# Shaping a minibinder against a heavy metal-associated domain

Our starting design was a helical minibinder of 82 residues. It sat with its second and fourth helices and its C-terminal tail against the target, a heavy metal-associated domain protein from Bacteriovoracales.

Target sequence: MKNLMYTVEGMKCGGCSSKIENRFKAMPEITTVEIALDAKTVKVTASDEVSPMNLKKELEGLGFQVVKMEKF

Starting design: SMMRLFRRIAEAARRGEPLEVSEREMESVERIHDIVFRVRRGEPPEEGMSREEREIDRILRRYSPEELRRIWNLLEDIMMPN

Modelled complex:
């Protein structure tokens, strides 16, 4: 399993977290998604084969700007 | 050039050594990472690739699974330093 954290801009309301949750929970390679509005972070636990760039692109496709990508 | 960067990455991966890249090189690192991802999954070459990207793709398809894993791990370390 990989533990990835994305720091994003543009996540200002609860509806934003629902968009991310709905998208990522539909992906079978993702186990958990945790969103912290205060910290503007999306934490993801996913299978080892996942591409961190693909998840970044998914967030960008929803309209968020990814400013940092980390392992945790 | 992207080919020159790729050769630096491949050499560093072969030696098990870290590699620092400039900010302007980071987009190329990300593109190479996407190519490695497709090769590892056994997916056909991406349409619309540049000449350099197609050459890198061709080279990577001759790599063993171990060589691909080493490059993959190095690219992730470059993109996501601790």
């Amino acid at each position: 399993m990989k533990n990835l954290m994305y720091t994003v801009e543009g996540m200002k309301c609860g509806g934003c977290s629902s968009k991310i949750e709905n998208r990522f929970k539909a992906m079978p390679e993702i186990t958990t998604v945790e969103i912290a509005l205060d910290a503007k972070t999306v934490k993801v636990t996913a299978s080892d084969e996942v591409s961190p760039m693909n998840l970044k692109k998914e967030l960008e496709g929803l309209g968020f700007q990814v400013v940092k990508m980390e392992k945790f | 050039s992207m080919m020159r960067l790729f050769r630096r990455i491949a050499e560093a991966a072969r030696r098990g050594e870290p590699l620092e890249v400039s900010e302007r090189e980071m987009e190329s690192v990300e593109r190479i990472h996407d190519i490695v991802f497709r090769v590892r999954r056994g997916e056909p070459p991406e349409e619309g690739m540049s000449r350099e990207e197609r050459e890198i793709d061709r080279i990577l398809r001759r790599y063993s699974p171990e060589e691909l894993r080493r490059i993959w791990n190095l690219l992730e370390d470059i993109m996501m330093p601790n």

Every structure and binding outcome here came from computation, and none was measured.

Binder residues H33, F37, W72 and M79 gathered around the target's S51 and M53, where a loop runs into a helix, while M80 reached the neighbouring strands. The binder's E30, D34, E76 and D77 formed salt bridges with the target's K56, K57, K2 and K71, respectively. Each variant was built on the best design so far, which we will call the baseline.

## 1. D77E

We began in helix 4, where the binder's D77 paired with the target's K71. In comparison to the baseline, the binder carrying D77E showed essentially no change in predicted affinity. Glutamate kept the salt bridge, suggesting that the flexible lysine could accommodate a longer acid. The starting design remained the baseline.

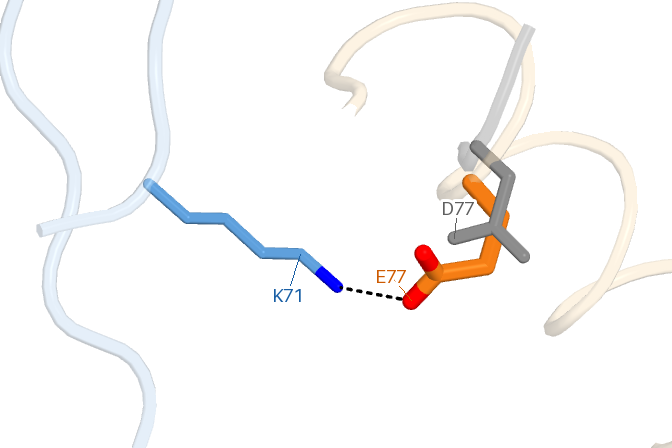
D77E beside the target's K71, with the old side chain gray, the new one orange and target residues blue. In every panel, a dashed line is a polar contact in that particular model; the discussion ignores those that don't recur across predictions.

## 2. F37Y+M79I

The binder's F37, in helix 2, rested on the target's S51, and M79, in helix 4, on the target's M53. With F37Y+M79I, binding was expected to increase greatly, and this became the baseline.

Both new residues kept those partners. Elsewhere, the binder's E76 settled against the target's K2, and P81 gained a backbone-to-backbone hydrogen bond with the target's K71. Tyrosine adds a hydroxyl and isoleucine is less flexible than methionine; either might have improved the seating, so neither could be credited alone.

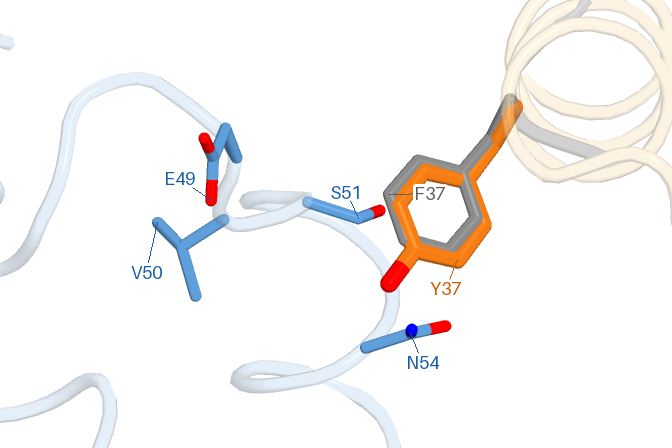
F37Y with the target's E49, V50, S51 and N54.

## 3. D34T

In helix 2, D34 made a salt bridge with the target's K57. The predicted affinity conferred by D34T trailed far behind the baseline's, and we kept aspartate. The binder could no longer be placed reliably. Threonine removes the charge and brings a branched side chain that helices tend to disfavor, and both may have mattered.

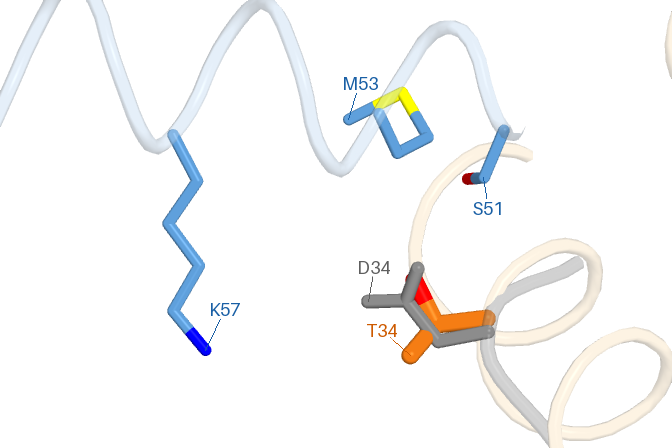
D34T with the target's S51, M53 and K57.

## 4. P81F

Out in the tail, P81 was hydrogen-bonded through its backbone to the target's K71. Here we evaluated P81F, and the result was modelled as a much looser binder than the baseline. No dependable arrangement of the complex emerged. Proline restricts the backbone, so it may have held the tail in shape for that bond. It stayed.

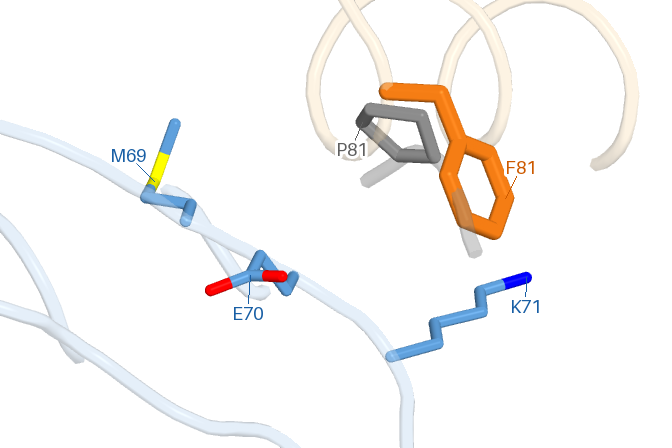
P81F with the target's M69, E70 and K71.

## 5. Y37H

Back in helix 2, Y37 lay against the target's S51. Y37H was likely a setback for predicted binding, so tyrosine remained. Histidine still touched the serine, leaving the contacts no help in explaining the loss. Its smaller, more polar ring perhaps covered this surface less well.

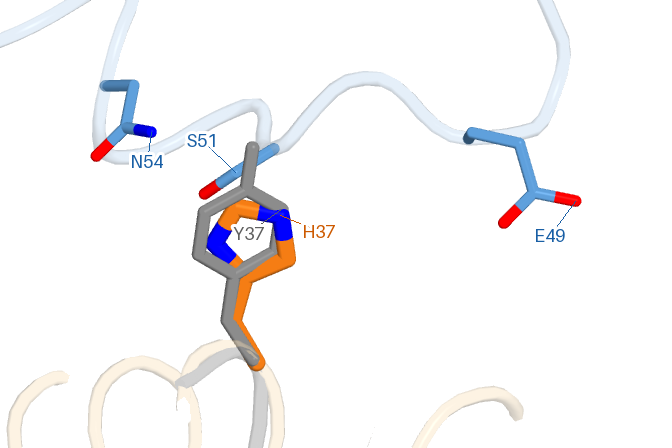
Y37H with the target's E49, S51 and N54.

## 6. D34Q+D77E

This variant altered the binder's D34 and D77, which paired with the target's K57 and K71. The computed verdict on D34Q+D77E was a large regression from the baseline, and it was dropped. Its position on the target was uncertain. Since D77E had been neutral in the starting design, suspicion fell on the uncharged Q34, though that mutation was not tested alone.

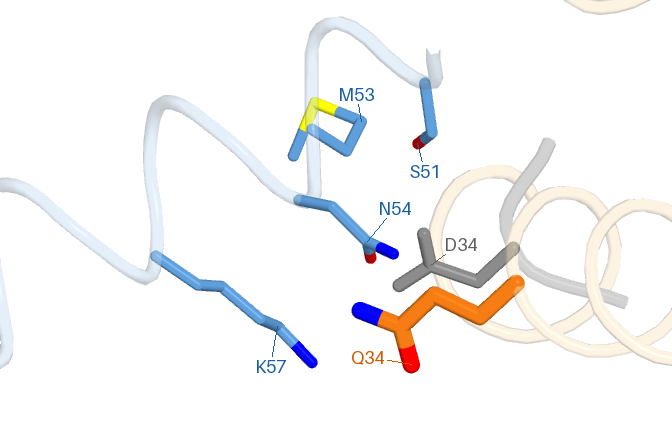
D34Q with the target's S51, M53, N54 and K57.

## 7. P81I

We returned to the binder's P81 and its backbone bond with the target's K71. Compared with the baseline, the binder carrying P81I showed a loss of predicted affinity and was set aside. Isoleucine made no lasting contact with the target. Its branching does stiffen a backbone somewhat, but apparently could not stand in for proline's ring.

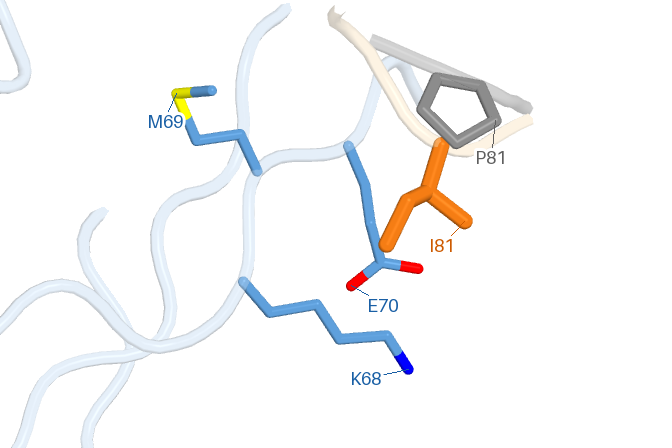
P81I with the target's K68, M69 and E70.

## 8. E76V

By now E76, in helix 4, touched the target's P52 and made both packing contacts and salt bridges with its K2 and K71. With E76V, binding was expected to decrease relative to the baseline, so glutamate stayed.

Valine still touched K2 and P52 but could form no salt bridges, and the binder's E30 also lost its bridge to the target's K56. The binder's W72 gained contact with the target's V50 and a hydrogen bond to the backbone of its D48. Those gains apparently did not repay the lost charge pairing.

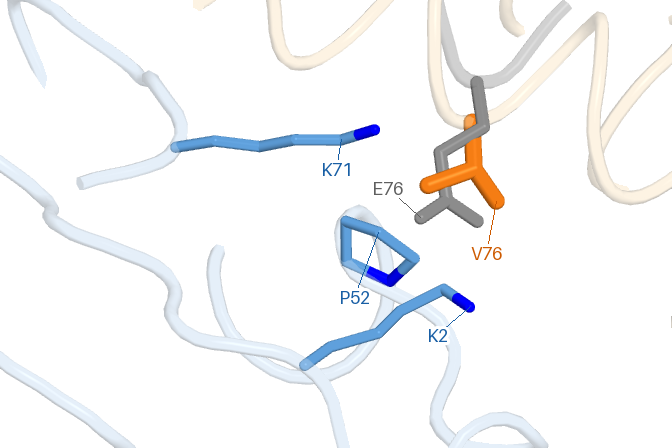
E76V with the target's K2, P52 and K71.

## 9. D34K

Next came a charge reversal at the binder's D34, the partner of the target's K57. The modelled affinity conferred by D34K fell far short of the baseline's, and we discarded it. No convincing docked structure resulted. Lysine facing lysine would plausibly turn an attraction into a repulsion.

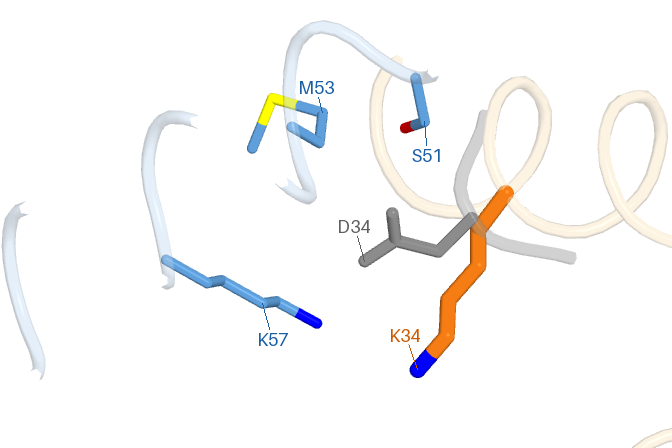
D34K with the target's S51, M53 and K57.

## 10. P81L

The tail's P81, with its backbone bond to the target's K71, was now changed to leucine. P81L gave what was predicted to be a much looser binder than the baseline, which stood. The complex was poorly defined. Phenylalanine, isoleucine and leucine had all fared worse than proline, pointing to backbone shape as more useful here than hydrophobic bulk.

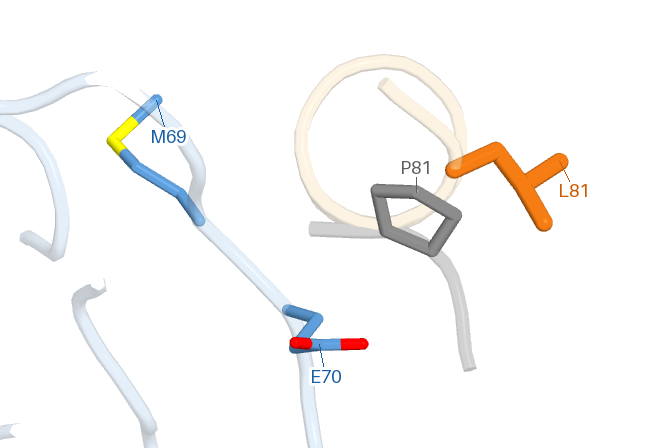
P81L laid onto the earlier design's pose, with the target's M69 and E70.

## 11. E76Q+M80Q

The binder's E76 bridged the target's K2 and K71, while M80 nestled among the target's L4, P52, M69, E70 and K71. E76Q+M80Q was likely a major setback for predicted binding, and neither mutation was kept. The binder found no trustworthy placement. The pair removed a charge and put a polar amide into a partly hydrophobic patch, and we could not separate those costs.

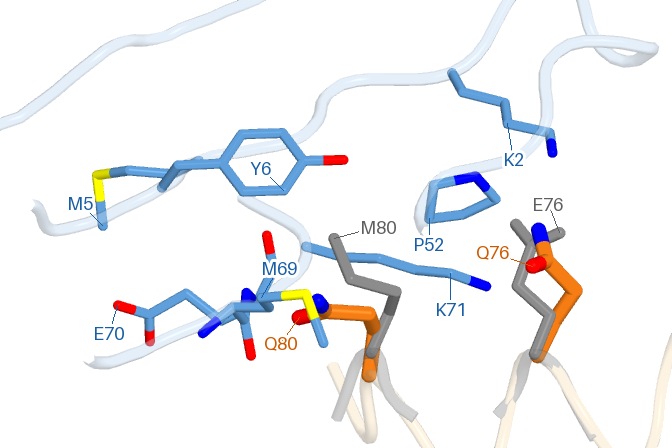
E76Q+M80Q laid onto the earlier design's pose, with the target's K2, M5, Y6, P52, M69, E70 and K71.

## 12. D77Q

The binder's D77 still formed its salt bridge with the target's K71. For D77Q, the prediction was a steep regression from the baseline, so aspartate remained. How this variant would dock was unclear. The similarly sized glutamate had been tolerated in the starting design, suggesting that charge mattered more than length.

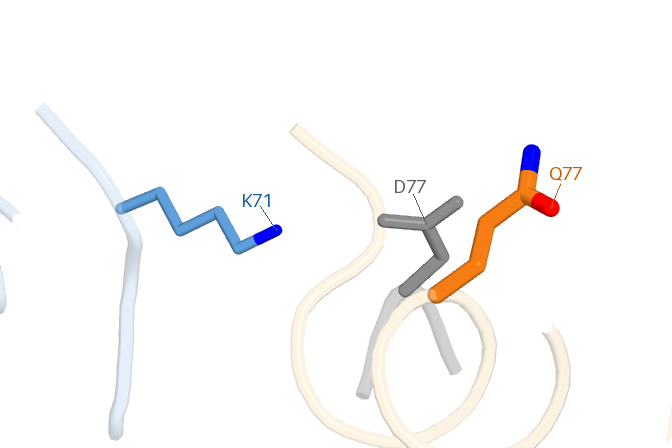
D77Q with the target's K71.

## 13. Y37K+P81I

Here the binder's Y37 rested on the target's S51, and P81 bonded to the backbone of the target's K71. Relative to the baseline, the binder carrying Y37K+P81I showed a large loss of predicted affinity and was not retained. It had no reliable binding geometry. P81I alone had cost less, so lysine probably added to the damage, perhaps by replacing a broad ring with a positive charge near a lysine-rich surface.

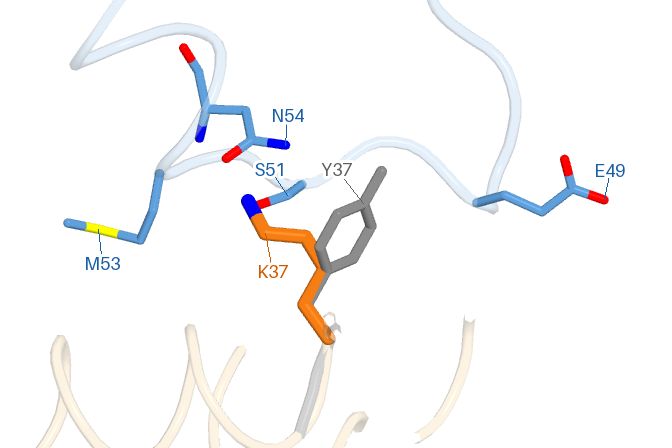
Y37K laid onto the earlier design's pose, with the target's E49, S51, M53 and N54.

## 14. N82Q

The binder's C-terminal residue, N82, only grazed the target's K71. Once N82Q was introduced, binding was expected to increase, and this became the baseline. Glutamine offers the same amide with a longer reach, yet it too merely brushed K71. The contacts did not explain the gain.

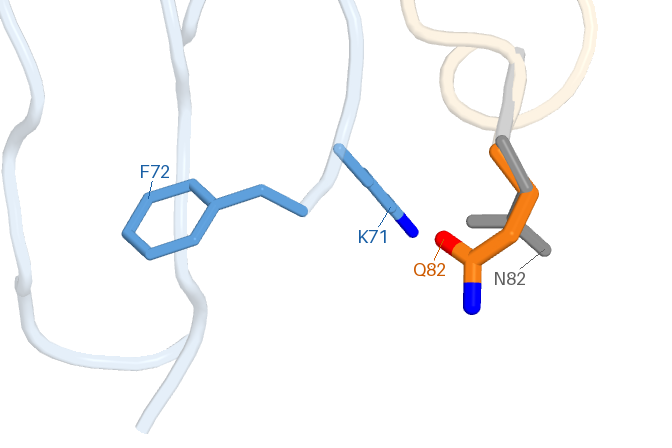
N82Q with the target's K71 and F72.

## 15. M80Y

At the start of the tail, M80 fitted between the target's P52 and its strand residues L4, M69, E70 and K71. The computed affinity conferred by M80Y lagged far behind the baseline's, so methionine stayed. The binder could not be docked with any certainty. A rigid, wide ring may have been unable to follow a surface that methionine's flexible chain could.

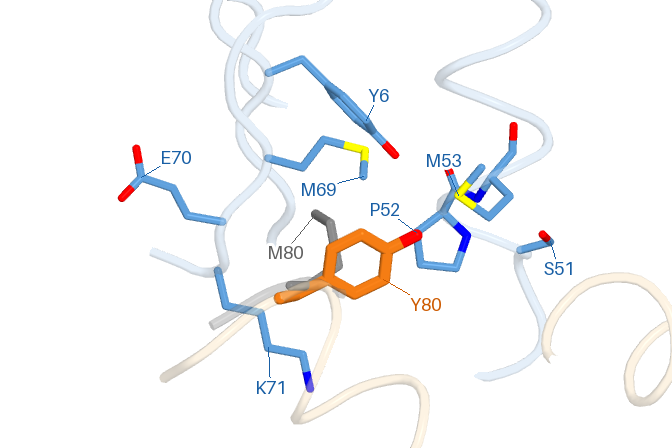
M80Y laid onto the earlier design's pose, with the target's Y6, S51, P52, M53, M69, E70 and K71.

## 16. H33F

In the baseline, helix 2's H33 touched only the target's M53. When we evaluated H33F, the result was modelled as a much tighter binder, and it became the baseline.

Phenylalanine spread across the target's S51, P52 and M53. The binder's W72 also gained the target's V50, and M80 gained its Y6, although I79 lost touch with its M69. A larger, nonpolar ring probably suited the proline and methionine better, since burying it strands no polar nitrogens.

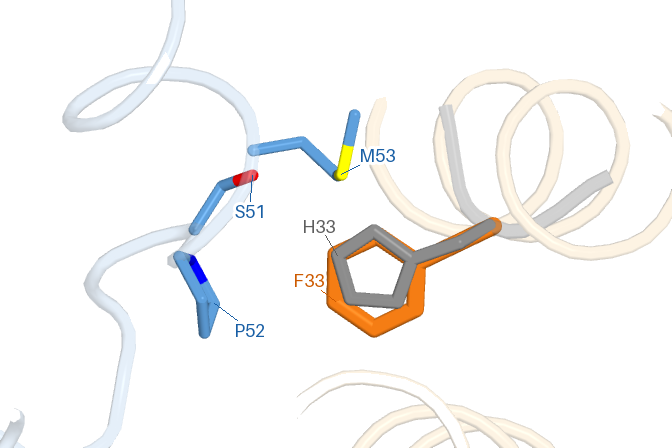
H33F with the target's S51, P52 and M53.

## 17. E30D

One helical turn away, the binder's E30 leaned on the target's M53 and paired with its K56. E30D was likely a step back in predicted binding, and we kept glutamate. Aspartate retained the methionine contact but lost the salt bridge. The charge was unchanged, so the shorter side chain probably lacked the reach.

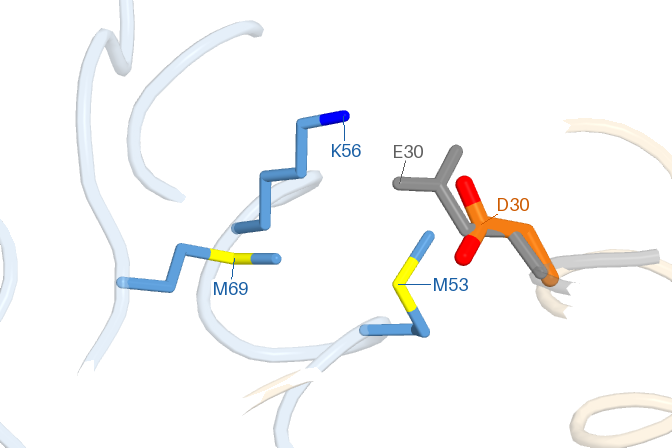
E30D with the target's M53, K56 and M69.

## 18. W72F

In helix 4, W72 covered the target's loop at E49, V50 and S51. The computed verdict on W72F was a regression from the baseline, so tryptophan stayed. Phenylalanine left that loop and made only glancing contact with the target's K2. The binder's F33 also lost the target's S51, and M80 lost its Y6. The larger ring system seemed both to span the loop and to help seat the surrounding contacts.

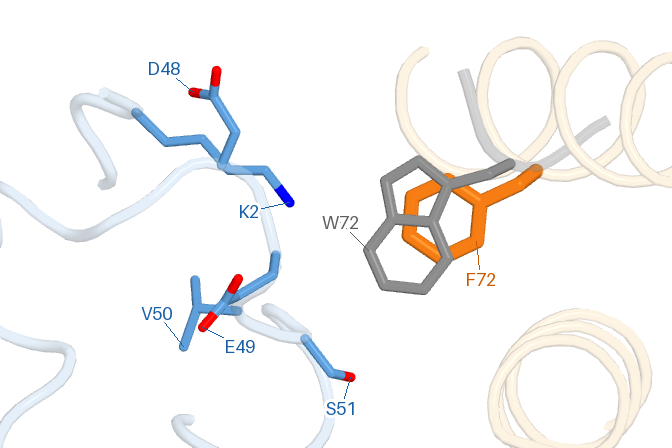
W72F with the target's K2, D48, E49, V50 and S51.

## 19. D34A+D77N

The binder's D34 and D77 still paired with the target's K57 and K71. In comparison to the baseline, the binder carrying D34A+D77N showed a loss of predicted affinity and was not adopted.

Alanine had no persistent partner, asparagine made a hydrogen bond to K71 in place of the salt bridge, and the binder's E30 lost its bridge to the target's K56. Weaker charge pairing probably explained the decline. It was milder than earlier losses at these positions, perhaps because these small residues fitted better or because F33 now supported the interface.

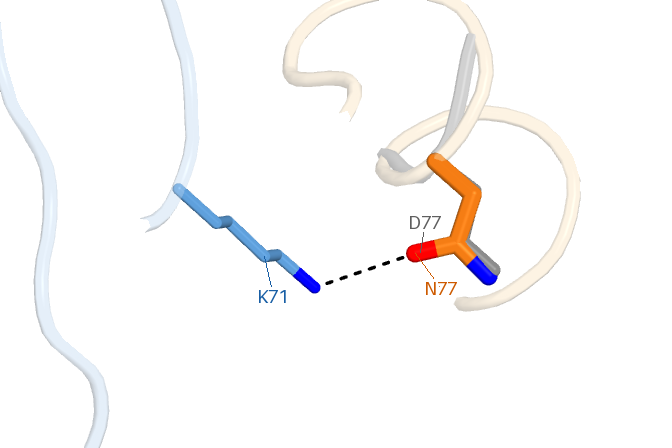
D77N with the target's K71.

## The final design

The best design carried H33F, F37Y, M79I and N82Q. It was predicted to bind far better than the start, with a confidently modelled interface.

Final sequence: SMMRLFRRIAEAARRGEPLEVSEREMESVERIFDIVYRVRRGEPPEEGMSREEREIDRILRRYSPEELRRIWNLLEDIIMPQ

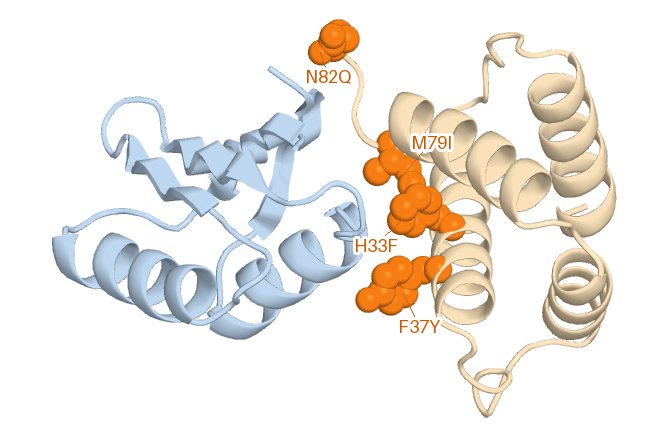
The whole final complex, with the target pale blue, the binder pale orange and side chains that differ from the start as orange spheres.

## What this target wants from a binder

The predictions favored aromatic and hydrophobic cover over the target's E49 to M53. On the binder, that meant phenylalanine at 33, tryptophan at 72, and tyrosine at 37 with isoleucine at 79, a pair whose benefit was only seen together. Histidine at 33 or 37 and phenylalanine at 72 did less well.

Around that centre, they favored acids facing the target's lysines: the binder's E30 for K56, D34 for K57, E76 for K2 and K71, and D77 for K71. Length mattered at 30, while 77 tolerated glutamate in the starting design. Every variant that neutralized or reversed one of these charges was predicted to bind more weakly.

In the binder's tail, they favored flexible methionine at 80 against the target's strands, proline at 81 for the backbone bond to the target's K71, and, for unclear reasons, glutamine at 82. They argued against a rigid ring at 80, against trading the proline for hydrophobic bulk, and against adding positive charge to this face of the binder.